# Mutating a nanobody against a Pseudomonas DUF3077 protein

The target was a DUF3077 domain-containing protein from Pseudomonas.

Target sequence: MNRLTAVTRQESFAGRADAPLLSVNAGVPVTDALEHASCLLASVKYLAGAMGHEMLSADEGAFTIQYLTDMAKALVDAAAMGCQAHGRGERHGQDS

Starting nanobody, numbered sequentially along the chain: QVQLVESGGGLVQAGGSLRLSCAASGITLSRYRMGWYRQAPGKERELVAGIVALPGTAYYADSVKGRFTISRDNAKNTVYLQMNSLKPEDTAVYYCAAVSALRESLEYWGQGTQVTVSS

Structure prediction before any mutation:
């Protein structure tokens, strides 16, 4: 598929490196993936600030921040790989 | 344009409960970090409770933990503050605020609603 914009590559996350539980879908417009990552990172910022002001305990906040960060990182990596593939002129029809 | 309208304030005796509502128009609340703030006479405005856009985790000032609950109803585009076990020191004007999760320079405030807790 010849696209005007880059799309994501599949990026696994969550769980063990050899047995991930989740992945970012391939073929998502990079701008959509990055906007979602930005929203997740905004949440991380507010939760970290809340923990620093003792409005949220470490028990309540730390695992949530880790999960949100893992998701945001996977979205960024999927977008970055998609941008790299797009710059190399890799084809439309997505590899299975 | 964007409006946040608080309601549900009033006079209540200590130990009582109130539920504040903040109805939004012109924005979709699910994309916003929402907060309730309060300001008592002669004091600075303080954040009472907040709820992040994703995954909707709430956080609270120490003075209200266990007594107040922030929640969001996306179908009604409304955020709530359930206030239980009210104390005279909770007397204040309560404000709803929204900050865009995508563009944090976009910040909106309601007009405020008075809560008065008598002993």
């Amino acid at each position: 598929m010849n696209r005007l914009t880059a799309v994501t590559r599949q990026e696994s996350f969550a769980g063990r490196a050899d047995a991930p539980l989740l992945s970012v879908n391939a073929g998502v417009p990079v701008t959509d993936a990055l906007e979602h990552a930005s929203c997740l990172l905004a949440s991380v910022k507010y939760l970290a600030g809340a923990m620093g002001h003792e409005m949220l305990s470490a028990d309540e906040g730390a695992f949530t921040i880790q999960y949100l960060t893992d998701m945001a990182k996977a979205l960024v990596d999927a977008a970055a790989m998609g941008c790299q593939a797009h710059g190399r002129g890799e084809r439309h029809g997505q590899d299975s | 344009q964007v409006q946040l309208v608080e309601s549900g304030g009033g006079l209540v005796q200590a130990g009582g409960s109130l539920r504040l509502s903040c109805a939004a128009s012109g924005i979709t609340l699910s994309r916003y970090r929402m907060g309730w703030y309060r300001q008592a006479p002669g004091k600075e405005r303080e954040l009472v409770a907040g709820i992040v856009a994703l995954p909707g985790t709430a956080y609270y000032a120490d003075s209200v933990k266990g007594r107040f609950t922030i929640s969001r109803d996306n179908a009604k585009n409304t955020v709530y503050l359930q206030m239980n076990s009210l104390k005279p020191e909770d007397t204040a004007v309560y404000y709803c605020a929204a900050v865009s999760a995508l563009r944090e320079s976009l910040e909106y405030w309601g007009q405020g609603t008075q809560v008065t807790v008598s002993s």

All structures and binding effects were computed, and none was measured experimentally.

## S100F

The binder's S100, in CDR3, made no steady target contact. The S100F variant was predicted to bind far worse, and the starting nanobody remained the working design. No reliable pose emerged, and the contacts offered no explanation.

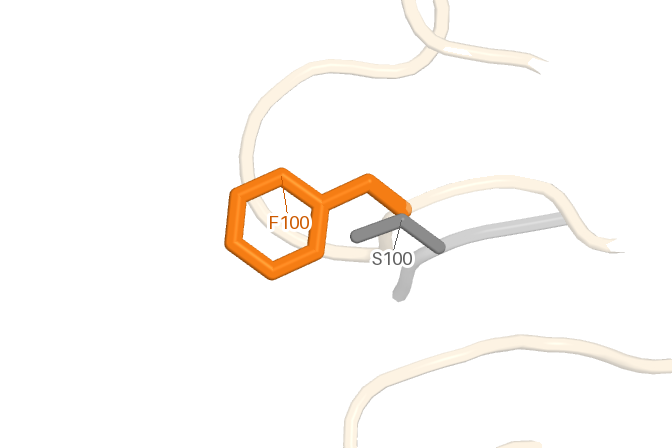
S100F, with no target residue near enough to draw; close-ups show old side chains in gray, new ones in orange and target residues in blue. In every panel, a dashed line is a polar contact in that particular model; some don't hold up in repeat predictions, and the text doesn't count them.

## R31H + P55R + L102N

The binder's R31 (CDR1) grazed target C39, P55 (CDR2) lay against T64 and L68, and L102 (CDR3) against E35 and C39. Computed binding was much weaker, with no dependable pose. Replacing nonpolar P55 and L102 with polar residues may have spoiled the packing.

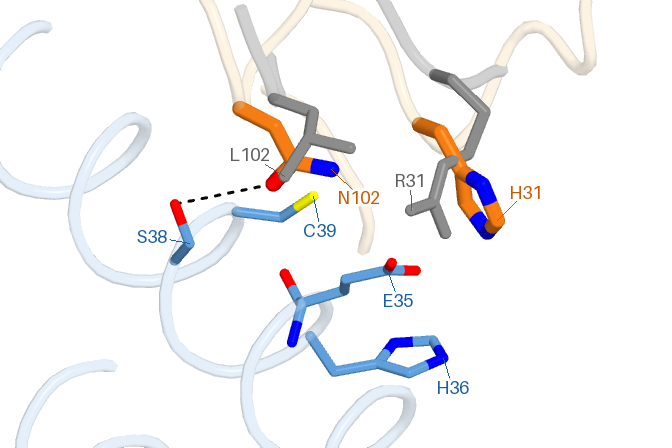
L102N and R31H beside target E35, H36, S38 and C39.

## T57L

T57, in CDR2, rested on target L47. In the working design, T57L left predicted binding about where it was, and was not kept. Leucine also reached target T64, but the binder's L102 lost C39, perhaps offsetting the gain.

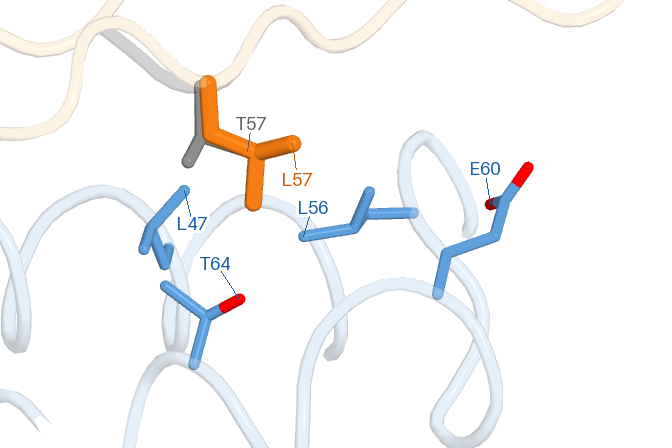
T57L beside target L47, L56, E60 and T64.

## A53V + A101G

A53, in CDR2, brushed target S43, while A101, in CDR3, sat against C39. The variant's expected affinity was far lower, and no convincing complex formed. Valine may have crowded the interface, or glycine may have removed packing and loosened the loop.

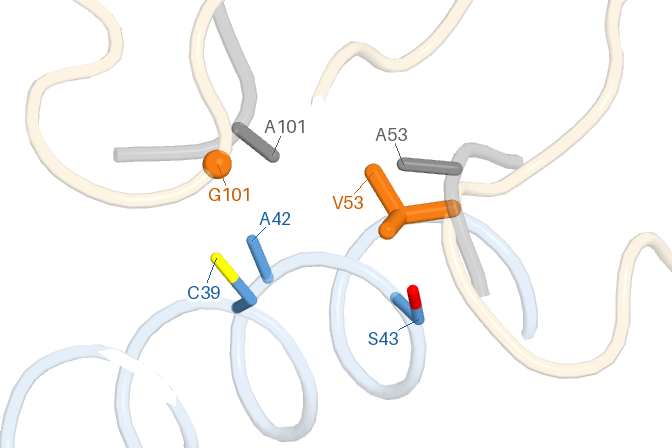
A101G and A53V beside target C39, A42 and S43.

## A53N

This design changed only A53, the light contact with target S43. The variant was predicted to bind far worse and found no settled pose. Together with the valine design, this suggested little room beyond a methyl group.

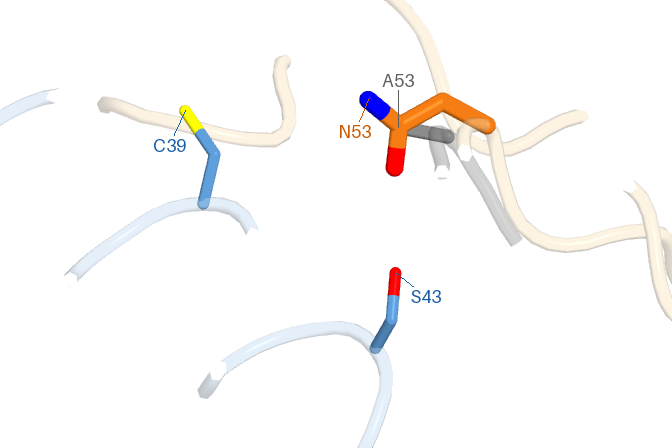
A53N beside target C39 and S43.

## A101L

The binder's A101 packed only against target C39. Computed binding was tighter, and A101L entered the working design.

Leucine spanned target C39, A42 and Y46, plausibly burying more nonpolar helix surface. Elsewhere, the binder's R31 settled against C39, T57 reached L56 and E104 hydrogen-bonded to Y46. The binder's L54 lost its backbone hydrogen bond to S43, and L102 lost C39.

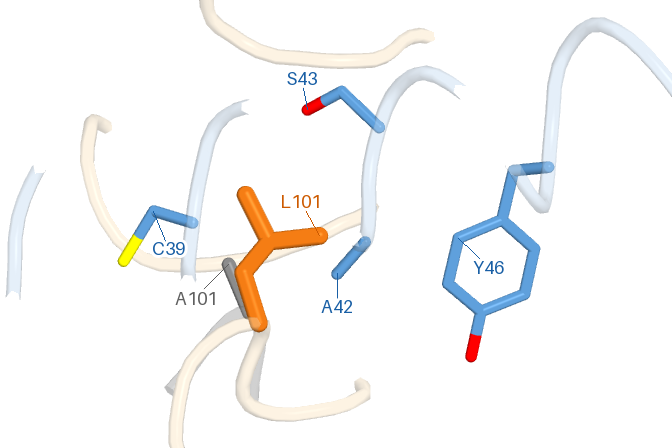
A101L beside target C39, A42, S43 and Y46.

## R31Y + V99E + L101A

In the working design, R31 formed a salt bridge with target E35 and touched C39, V99 (CDR3) skimmed Y46, and L101 covered C39, A42 and Y46. Together, the mutations shifted predicted binding sharply for the worse.

Y31 lay against target H36, and A101 kept C39 while adding a backbone hydrogen bond to S38. E99 packed against and hydrogen-bonded to target Y46, which lost its bond to the binder's E104. These new contacts apparently could not replace the salt bridge and leucine's packing.

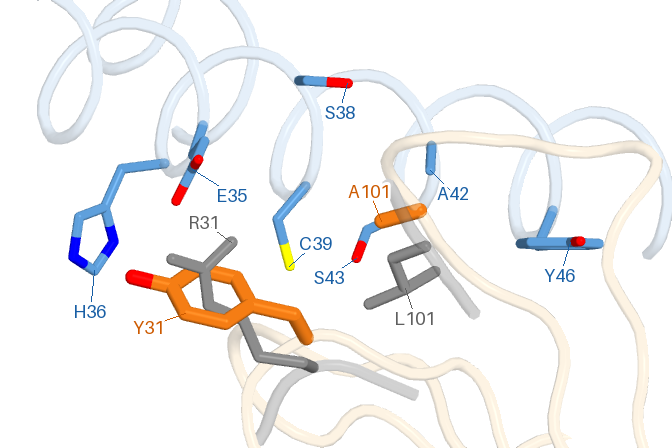
L101A and R31Y beside target E35, H36, S38, C39, A42, S43 and Y46.

## V52N

V52, in CDR2, nestled against target S43 and L47. The V52N variant's predicted affinity fell far below the working design's, with no credible pose. An amide is costly to bury without hydrogen-bond partners, and probably suited the target's leucine poorly.

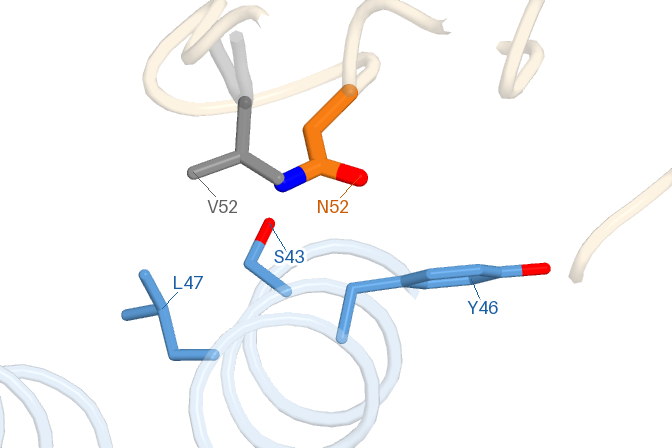
V52N beside target S43, Y46 and L47.

## Y59H + L101V

Y59, in CDR2, covered target L47, A50, M55 and L56, while L101 met C39, A42 and Y46. The variant was expected to bind far worse, and its placement was uncertain. Both replacements were smaller, and the more polar histidine may have been a poor cover for its hydrophobic patch.

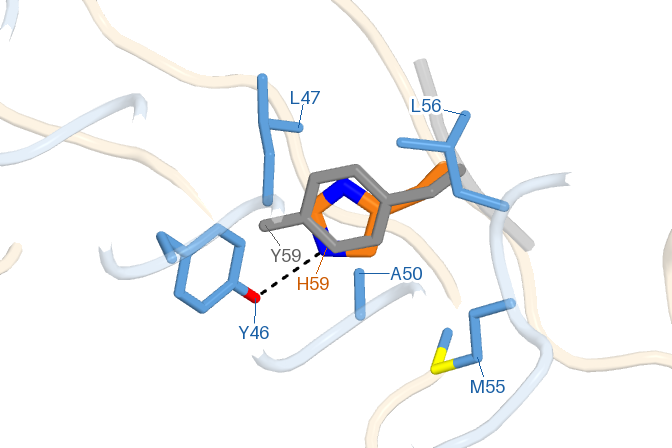
Y59H beside target Y46, L47, A50, M55 and L56.

## R31G + R33E + L102I

R31 paired with target E35 and touched C39, R33 (CDR1) leaned on Y46, and L102 on E35. The calculation gave much weaker binding and no trustworthy pose. Glycine could not preserve the salt bridge, but the charge reversal or isoleucine's branching could also have contributed.

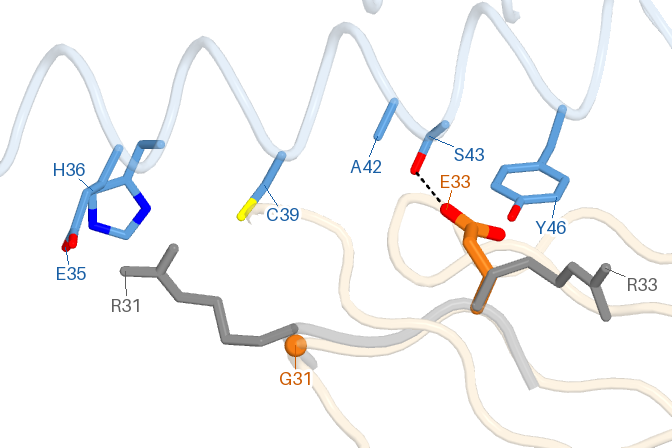
R33E and R31G beside target E35, H36, C39, A42, S43 and Y46.

## R33K + L54F + E104D

R33 touched target Y46, and L54 (CDR2) touched L40. E104 (CDR3) formed a salt bridge with target K45 and a hydrogen bond with Y46. The mutations left modelled binding essentially unchanged and were set aside.

K33 retained Y46, and F54 traded L40 for target Y67, L68 and M71. The shorter D104 kept the salt bridge but lost the hydrogen bond, so gains and losses may have cancelled.

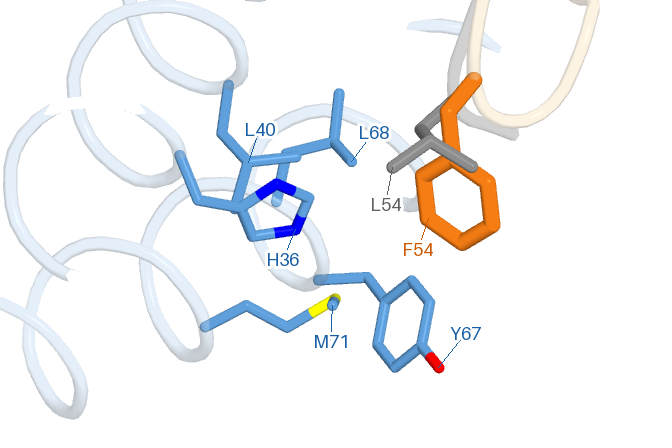
L54F beside target H36, L40, Y67, L68 and M71.

## R31S + Y59H + L102M

R31 engaged target E35 and C39, Y59 covered L47, A50, M55 and L56, and L102 touched E35. Predicted affinity was far lower than the working design's, and the pose was unresolved. Losing the salt bridge and losing the tyrosine were both plausible causes.

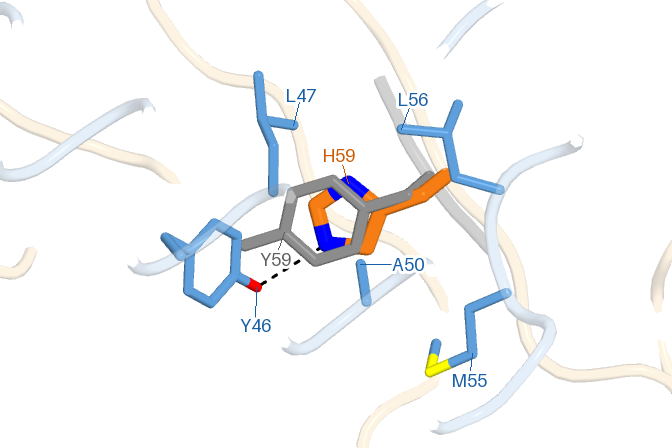
Y59H beside target Y46, L47, A50, M55 and L56.

## V52T

The binder's V52 lay against target S43 and L47. The V52T variant was predicted to bind far worse, without a reliable pose. Threonine nearly matches valine in shape but swaps a methyl for a hydroxyl, so this result and V52N both pointed to a need for nonpolar character.

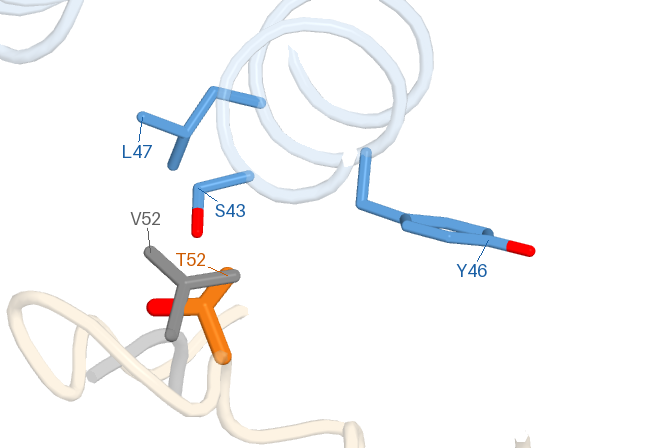
V52T beside target S43, Y46 and L47.

## L102Y

The binder's L102 rested on target E35. Computed binding for L102Y was about the same, and the working design stood. The ring extended to target S38, but the binder's R31 lost C39, possibly an even exchange.

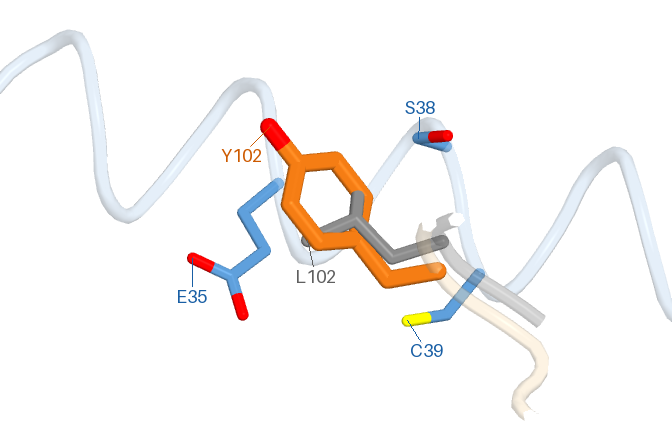
L102Y beside target E35, S38 and C39.

## L54Y + L102F

L54 touched target L40, and L102 touched E35. The pair shifted predicted binding favorably and joined A101L in the working design.

Y54 packed against target Y67, L68 and M71 and hydrogen-bonded to Y67, while F102 covered E35 and S38. The broader rings probably buried more helix surface. Neither could be credited alone, especially as earlier designs with an aromatic at just one of these positions had shown no gain.

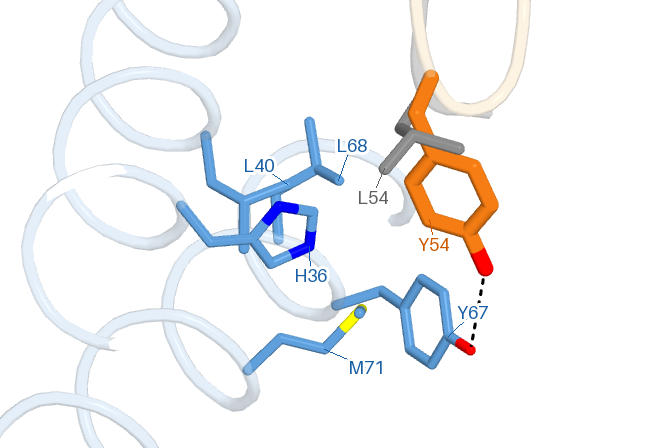
L54Y beside target H36, L40, Y67, L68 and M71.

## A53N + Y59R

A53 lightly touched target S43, and Y59 lay across L47, A50 and M55. The variant's expected affinity was far lower, with no clear pose. A53N had already been damaging alone, so arginine's effect remained uncertain, although a charge seemed ill suited to this nonpolar patch.

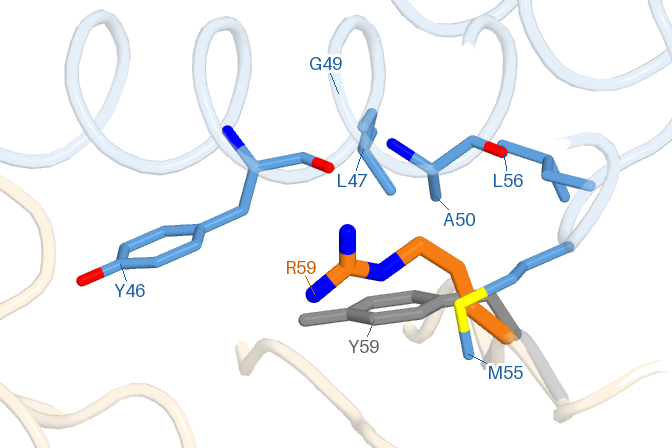
Y59R, superimposed on the earlier design's pose, beside target Y46, L47, G49, A50, M55 and L56.

## R33N + S100F + L101A

R33 leaned on target Y46, S100 had no lasting contact, and L101 spanned C39, A42 and Y46. The variant was predicted to bind better and became the working design.

N33 kept Y46, F100 made no steady contact, and A101 retained only C39. The binder's Y54 left target Y67, gaining L40 and a backbone hydrogen bond to S43. Its Y59 regained target L56, which T57 lost.

The contacts did not readily explain the gain. S100F alone had been strongly unfavorable, and leucine had earlier outperformed alanine at 101, so these positions apparently depended on the surrounding sequence.

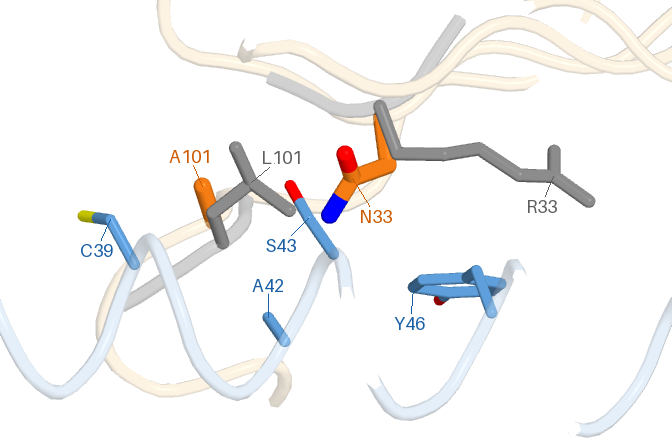
L101A and R33N beside target C39, A42, S43 and Y46.

## Y59L + A101V + F102M

Y59 covered target L47, A50, M55 and L56, A101 touched C39, and F102 met E35 and S38. Computed binding was much weaker, and no firm pose emerged. All the replacements were hydrophobic, suggesting that shape also mattered, whether through the lost rings or valine's branching.

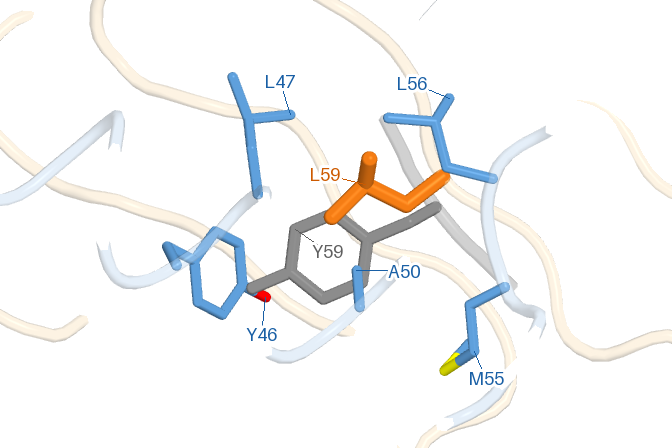
Y59L beside target Y46, L47, A50, M55 and L56.

## Y54L + F102L

Y54 packed against target L40, L68 and M71 and made a backbone hydrogen bond to S43, while F102 covered E35 and S38. Restoring both leucines shifted predicted binding unfavorably, and the rings were retained.

L54 kept L40 and the hydrogen bond but lost L68 and M71, and L102 exchanged S38 for C39. This supported the value of the aromatic pair in a second background.

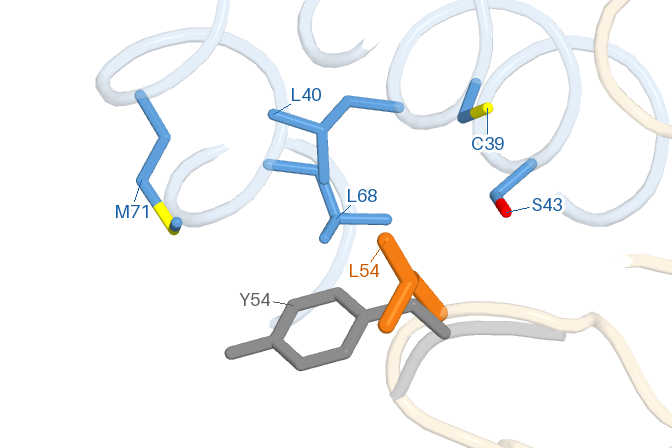
Y54L beside target C39, L40, S43, L68 and M71.

## The resulting nanobody

The best design carried R33N + L54Y + S100F + L102F. It was predicted to bind far better than the starting nanobody, with moderate confidence in the modelled interface.

Final sequence: QVQLVESGGGLVQAGGSLRLSCAASGITLSRYNMGWYRQAPGKERELVAGIVAYPGTAYYADSVKGRFTISRDNAKNTVYLQMNSLKPEDTAVYYCAAVFAFRESLEYWGQGTQVTVSS

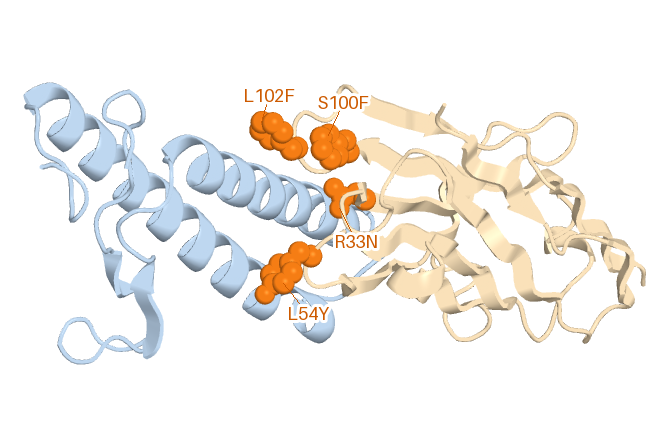
The final complex, with the target in pale blue, the binder in pale orange and side chains that differ from the start as orange spheres.

## What the target asks of a binder

The predictions favored broad, largely nonpolar coverage of the target's helices and adjoining loop. In the binder, this meant valine at 52 against target S43 and L47, a small alanine at 53, and tyrosine at 59 over L47, A50, M55 and L56, although Y59 was never mutated alone. Aromatics at 54 and 102 were favored as a pair, the first facing target L40, L68 and M71, the second E35 and S38.

The favored design also kept P55 against target T64 and L68, and an acidic residue at 104 paired with K45. Its framework residues L47, Y60 and K65, all untested, held the target's E54–M55 loop through packing and hydrogen bonds to its backbone. Binder position 101 accepted alanine or leucine against C39 depending on context, and F100 was favorable only in combination.

The predictions argued against polar residues at 52 and larger ones at 53. Less directly, they disfavored replacing Y59 or the R31 that could pair with target E35, since every combination that did so fared much worse.